# Fitting a nanobody to a bacterial monooxygenase

A glutamate on one of the target's helices offered a binder several things at once: a negative charge, a side chain to lean on and an accessible backbone. Beside it lay a patch rich in alanine. The target was the antibiotic biosynthesis monooxygenase of an Alphaproteobacteria bacterium, and the binder was a nanobody. Every structure and binding change here came from computer modelling, not measurement.

Target: MGGEPMLIVTGEIEIDPAAAEALRAAALPMMEATAREPGCRFYRFYQDVGRPGVFRVYEEWESQADLDAHMTTPHMAEWRRALGEIGVRRRQVRILSGATVREL

Starting nanobody: QVQLQESGGGLVQAGGSLRLSCKASGIGSNITIMTWYRQAPGKERELVALIIRRGIIHTVDSVKGRFTISRDNVQNTVYLEMNNLKPEDTAVYYCNAYDKSGWKHYWGQGTQVTVSS

Folding the sequences together gives this model.
């Protein structure tokens, strides 16, 4: 349809595997709060099955404006602080735009 | 090296309370996460509660509302306030400290908690 294209945000965060429980504990309230935001279609963290310190976020947003608002929320600030205490070894998160959807 | 000193275990009647403490110390350490685990006879060690410095607390469902974790960041001491204790809470309780500076995680020797019916 003719509206703004959906945005996909996805990427990896690598931490010390010993801190994985702390990351899971921080991620739960982050997912709950983010799911209630205007324009959030999907927001989840996943742990890599073979690399217990590697987590992938997958997000779907209705617009850039919704994503910009997300960046300023109190739960995003809390999430950033938690990541600082856990310690991030590597992070690569990307915004993908212009995708069309069809079912397999 | 990080050293952990646990205290506060003991024998208590069902319905009673105990307060565990665990002090973490070490030159050059940066302890950002402290965790309580427990291990009952014949069972695997399980997470009970954790606290991230200046932030998030997680308590497992089986003790939620009865156990409270807290931390004194100046003293690097974590506490586990255990209320309304039940016989199934009987276990050795272990303190764990994550040192962000060394990307290492240290264990205490454990303190026995025994809850009689």

Numbering ran sequentially along each chain, not by an antibody scheme. That glutamate was target Glu85, initially held by the binder's CDR1 and CDR2, while CDR3 reached toward target Asp16 and Arg89. Each step mutated the incumbent, the best binder so far.

## Tyr98→His

Tyr98→His left predicted affinity about level. This CDR3 tyrosine had rested on target Asp16, Ala18 and Ala19. Histidine let go of the alanines but hydrogen-bonded to Asp16, perhaps an even trade. The starting design remained the incumbent.

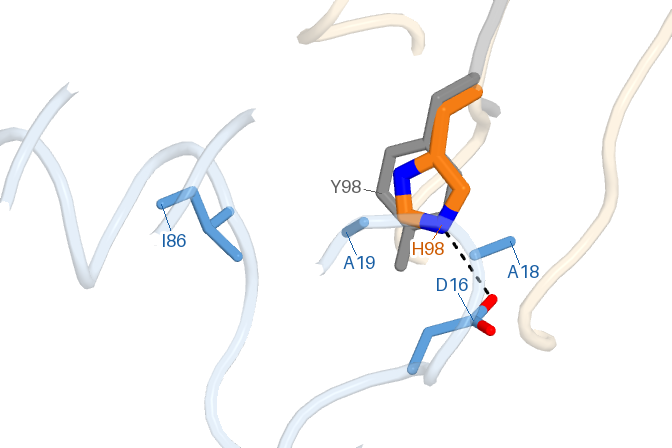
Tyr98→His beside target Asp16, Ala18 and Ala19, with the old side chain gray, the new one orange and target residues blue. Here and below, any dashes link polar atoms that lie close in one sampled model; the discussion ignores those that don't recur across predictions.

## Ile52→Phe + Arg53→Ala + Trp103→Arg

The predicted effect of Ile52→Phe + Arg53→Ala + Trp103→Arg was strongly negative, and the binder could not be placed reliably. Alanine removed a salt bridge to target Glu85, arginine put positive charge where tryptophan had met target Arg89, and phenylalanine added bulk by target Ala22 and Ile86. Any of these might have contributed.

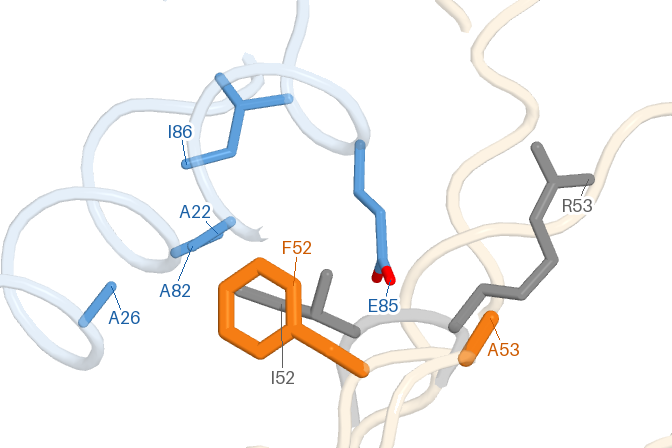
Ile52→Phe + Arg53→Ala near target Ala22, Glu85 and Ile86.

## Leu50→Ile

Leu50→Ile was expected to hurt badly. This CDR2 leucine had lain against target Glu21 and Ala22, and its isomer gave no convincing complex. Branching closer to the backbone may have spoiled a close fit.

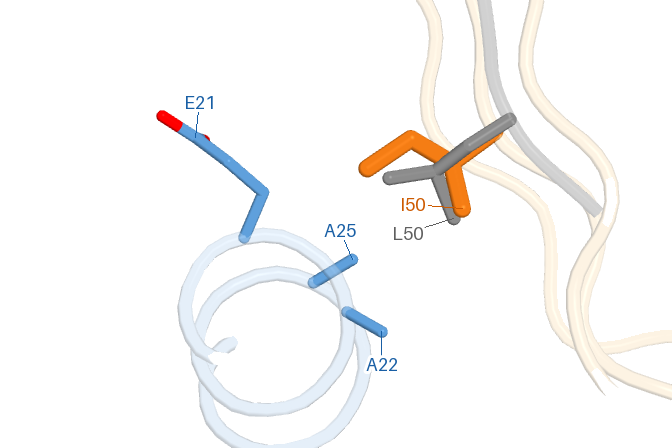
Leu50→Ile with target Glu21, Ala22 and Ala25.

## Thr32→Lys + Leu50→Tyr + Gly55→Arg

With Thr32→Lys + Leu50→Tyr + Gly55→Arg, predicted affinity was far lower and the binding geometry uncertain. Threonine had hydrogen-bonded to the backbone of target Glu85, leucine had covered Ala22, and glycine had only grazed Glu78 and Arg81. Every replacement was larger, so crowding was plausible, though no single mutation could be blamed.

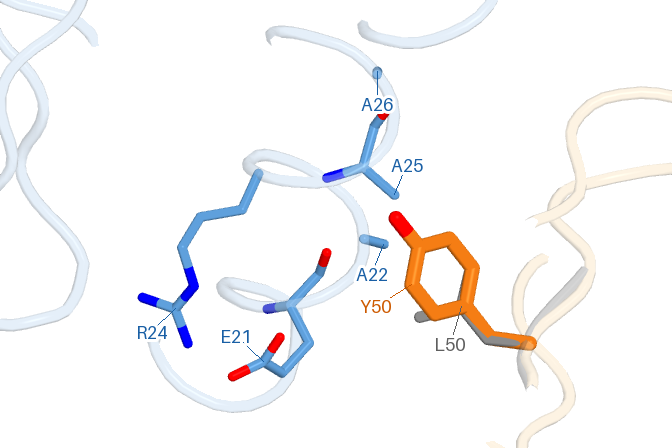
Leu50→Tyr laid onto the incumbent's pose, near target Glu21, Ala22 and Ala25.

## Tyr98→Asp

Tyr98→Asp had a large negative predicted effect, leaving no dependable arrangement to inspect. Losing the ring that covered target Asp16, Ala18 and Ala19 probably mattered, and repulsion from Asp16 may have added to the cost.

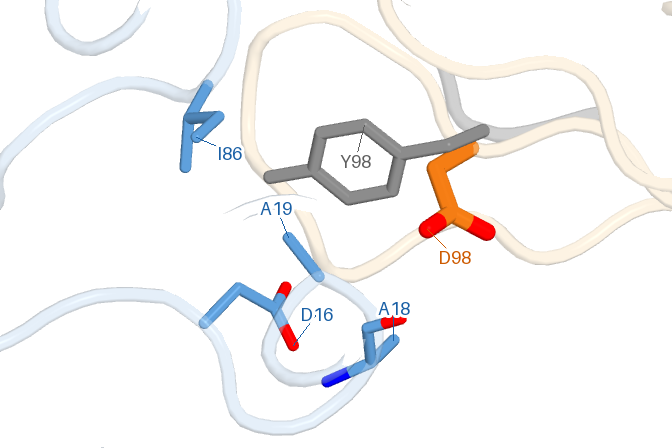
Tyr98→Asp superimposed on the incumbent's pose, beside target Asp16, Ala18 and Ala19.

## Lys100→Leu

Predicted affinity fell steeply with Lys100→Leu. The CDR3 lysine had donated a hydrogen bond to the backbone of target Gly84, which a leucine side chain cannot do. That was a possible cause, although the variant's placement was too uncertain to tell.

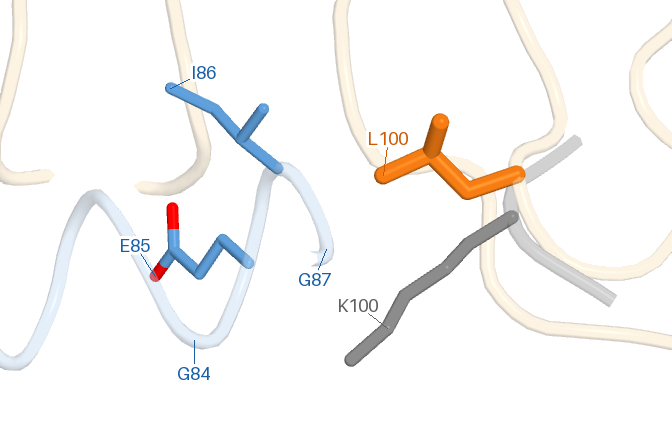
Lys100→Leu alongside target Gly84 through Gly87.

## Ile52→Val + Ile56→Phe + His105→Trp

Together, Ile52→Val + Ile56→Phe + His105→Trp were expected to hurt greatly, and no trustworthy interface emerged. The step shrank the side chain facing target Ala22 and Ile86 while enlarging those facing Ala25 and Ala18. Either lost packing or excess bulk could have been responsible.

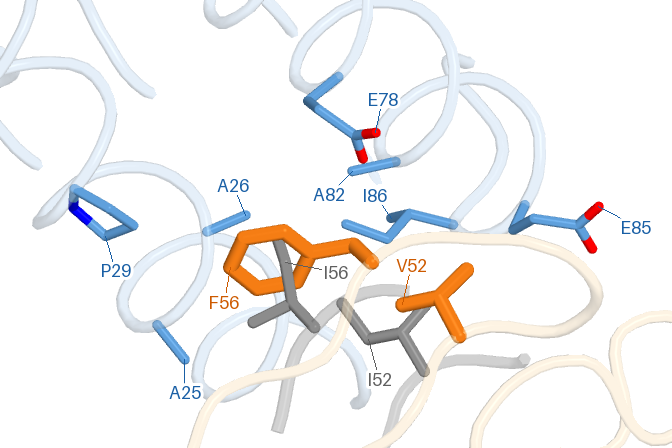
Ile52→Val + Ile56→Phe among target Ala25, Ala26, Ala82 and Ile86.

## Ile33→Leu

Ile33→Leu gave much lower predicted affinity. The CDR1 isoleucine had touched target Ala22, whereas the leucine variant found no clear docking position. Since both residues are hydrophobic and equal in size, shape seemed to matter.

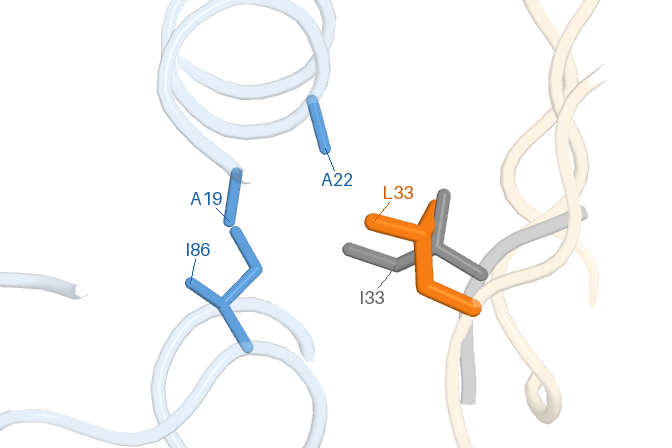
Ile33→Leu near target Ala19, Ala22 and Ile86.

## Arg54→Tyr

The predicted effect of Arg54→Tyr was neutral. A backbone hydrogen bond to target Arg81 gave way to glancing contact with Arg81 and Glu85, suggesting that the bond contributed little. The starting design was still the incumbent.

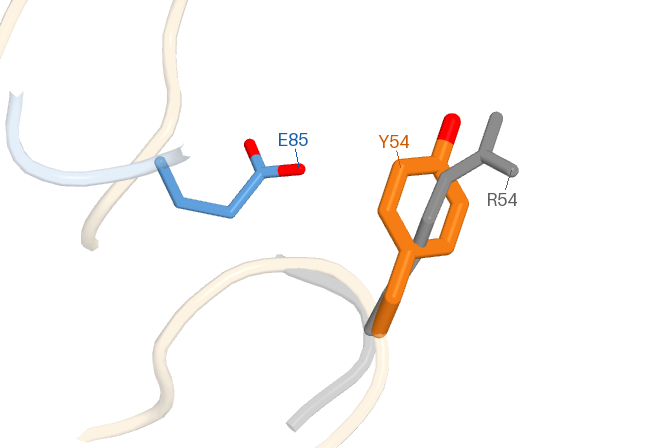
Arg54→Tyr beside target Glu85.

## Trp103→Glu

Trp103→Glu gave higher predicted affinity and was carried forward. Tryptophan had lain across target Asp16, Gly87 and Arg89, while glutamate formed a salt bridge with Arg89. That pairing apparently outweighed the like charge of nearby Asp16. Elsewhere, binder Tyr98 gained a hydrogen bond to target Asp16, and binder Arg54 lost its bond to target Arg81.

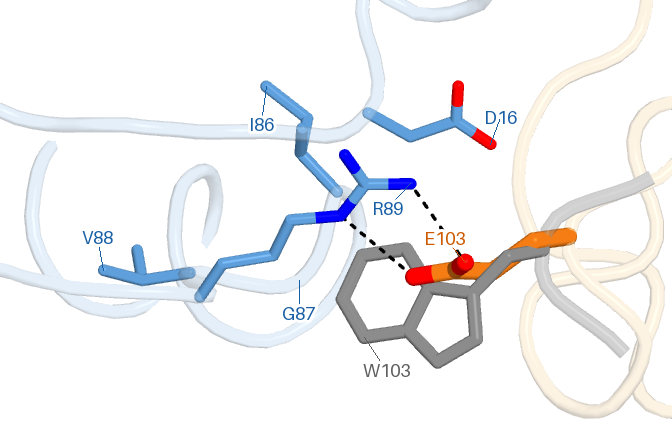
Trp103→Glu with target Asp16, Gly87 and Arg89.

## Ile52→Phe + Arg54→Ser + His58→Tyr

Ile52→Phe + Arg54→Ser + His58→Tyr was expected to help, and all three mutations joined the incumbent. Phenylalanine kept isoleucine's contacts and added target Ala26 and Ala82, while tyrosine extended from target Ala25 to Leu28. Small alanine side chains plausibly left room for these rings.

Serine replaced the salt bridge that Arg54 had by then formed to target Glu85 with side-chain and backbone hydrogen bonds. Binder Arg53 likewise traded its bridge for a backbone bond. Credit belonged to the set, but Phe52, also present in the second step, was evidently acceptable in this company.

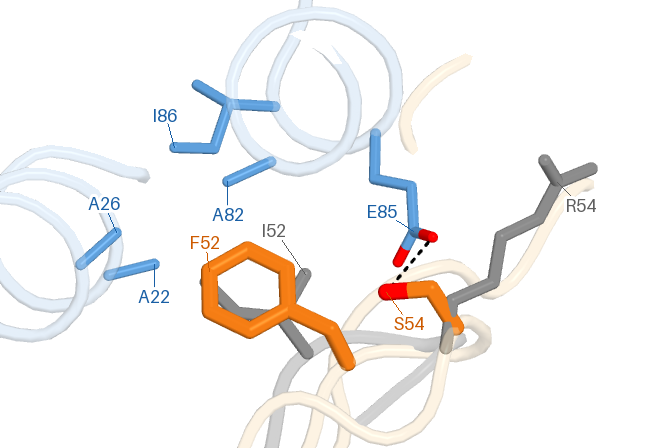
Ile52→Phe + Arg54→Ser near target Ala26, Ala82 and Glu85.

## Ile33→Pro

Ile33→Pro sent predicted affinity far lower. Isoleucine by now touched both target Ala22 and Ile86, and proline kept only Ala22. As with leucine, isoleucine's particular shape seemed hard to replace.

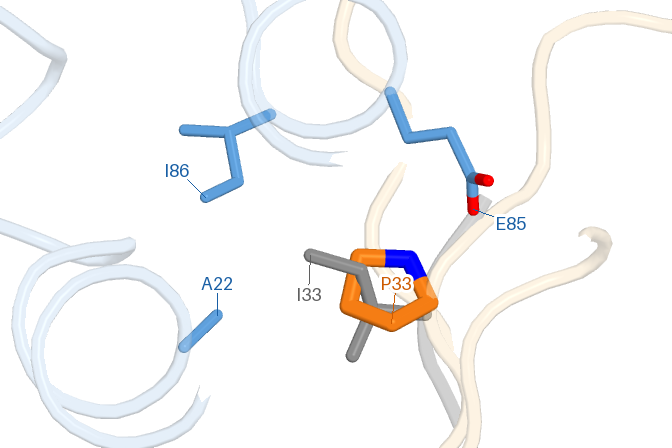
Ile33→Pro with target Ala22, Glu85 and Ile86.

## His105→Val

For His105→Val the predicted effect was positive, and the mutation was kept. Histidine had touched target Ala18 and hydrogen-bonded to its backbone, while valine retained only the packing. A small hydrophobic group may have suited alanine, but the contacts alone did not explain the gain.

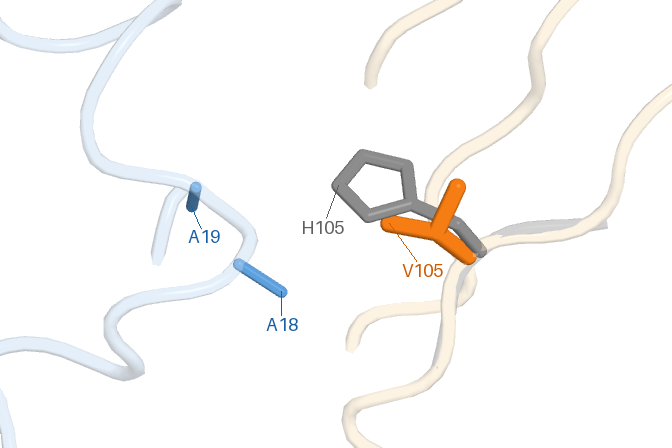
His105→Val beside target Ala18 and Ala19.

## Ser54→Gly + Ile56→Arg + Lys100→Arg

Ser54→Gly + Ile56→Arg + Lys100→Arg was expected to hurt severely. Glycine lost serine's side-chain bond to target Glu85. Binder Arg56 gained a salt bridge to target Glu78 but gave up Ala82, which isoleucine had come to touch. Binder Arg100 still bonded to target Gly84, while Tyr98 switched its hydrogen bond from target Asp16 to the Ile86 backbone. The new contacts apparently failed to repay the losses, though no mutation was tested alone.

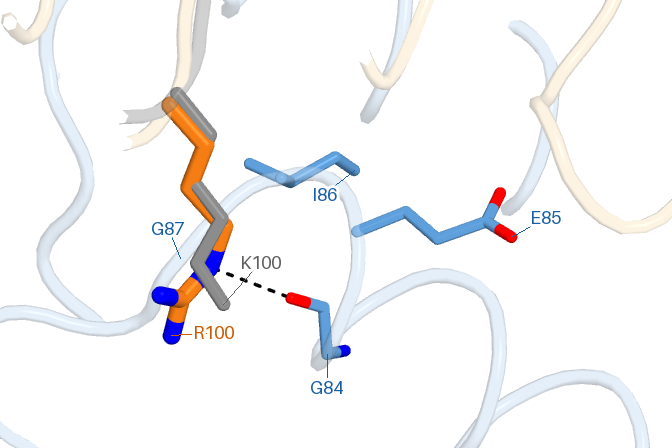
Lys100→Arg alongside target Gly84 through Gly87.

## Ser29→Phe

Predicted affinity was essentially unchanged by Ser29→Phe, so the incumbent stood. Neither side chain at this CDR1 position made lasting contact with the target, which probably explained the indifference.

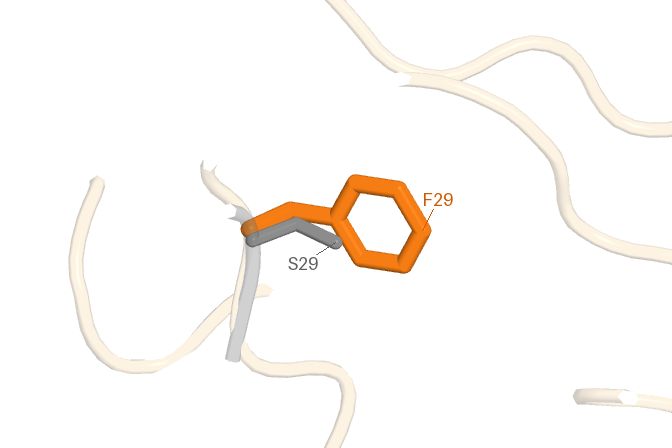
Ser29→Phe, with no target residue near enough to draw.

## Tyr58→Lys

Tyr58→Lys lowered predicted affinity. Lysine still reached target Ala25 but lost Leu28, which the earlier histidine had not reached either. Tyrosine's larger ring seemed the better cover for this hydrophobic spot.

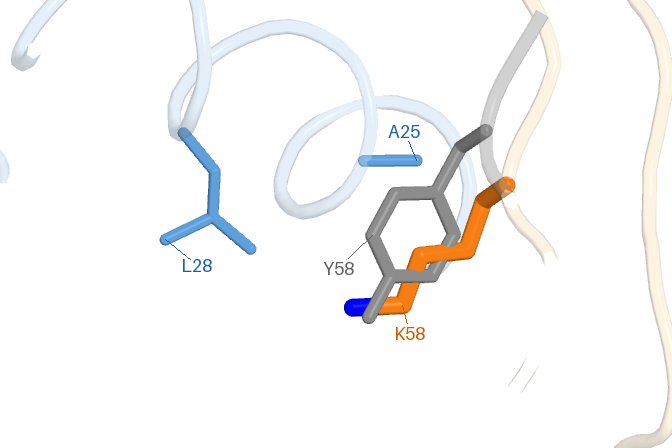
Tyr58→Lys near target Ala25 and Leu28.

## Tyr98→Gln

The predicted effect of Tyr98→Gln was heavily negative, with no credible bound arrangement. Tyrosine had hydrogen-bonded to target Asp16 while covering Ala18 and Ala19. Glutamine can also form hydrogen bonds, so its result, beside those of aspartate and histidine, pointed to a need for a ring.

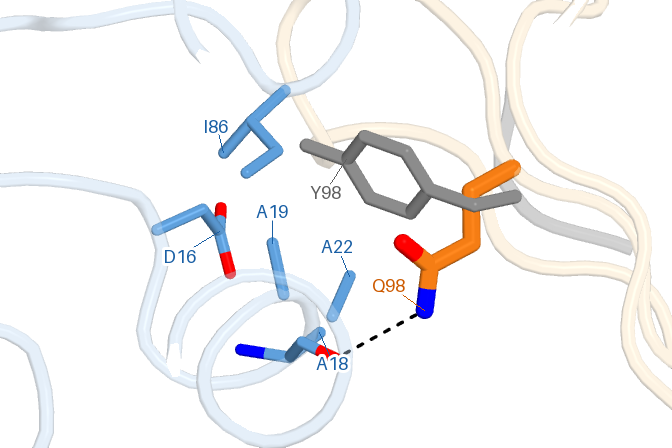
Tyr98→Gln with target Asp16, Ala18 and Ala19.

## Ile52→Phe + Arg54→Ser + His58→Tyr + Trp103→Glu + His105→Val

The best design overall carried these five mutations. Its predicted affinity was far higher than the starting nanobody's, and its interface was modelled with confidence.

Final nanobody: QVQLQESGGGLVQAGGSLRLSCKASGIGSNITIMTWYRQAPGKERELVALIFRSGIIYTVDSVKGRFTISRDNVQNTVYLEMNNLKPEDTAVYYCNAYDKSGEKVYWGQGTQVTVSS

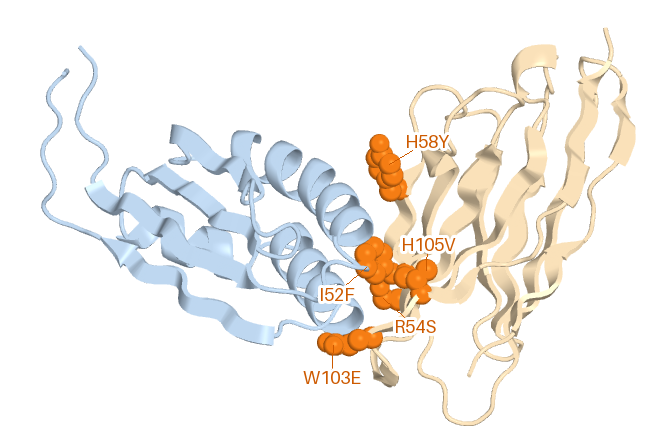
The whole final complex, with the target pale blue, the binder pale orange and the mutated side chains as orange spheres.

## What this target wanted from a binder

Over the target's alanine-rich helices, the predictions favored closely fitted hydrophobic side chains: binder Ile33 and Leu50 on target Ala22, Tyr58 reaching target Leu28, and Phe52, which was supported only as part of a set. Target Glu85 was held by hydrogen bonds from binder Thr32, Ser54 and the backbone of Arg53.

In CDR3, they favored a hydrogen-bonding ring at 98 against target Asp16, lysine at 100 for the Gly84 backbone, an acid at 103 opposite Arg89, and a small hydrophobic residue at 105 on Ala18.

They argued against reshaping binder positions 33 and 50, even with an isomer, against removing the rings at 58 and 98, and against putting leucine at 100. Added arginines appeared only in combinations expected to hurt, so the site's acidic residues were not reason enough to add positive charge.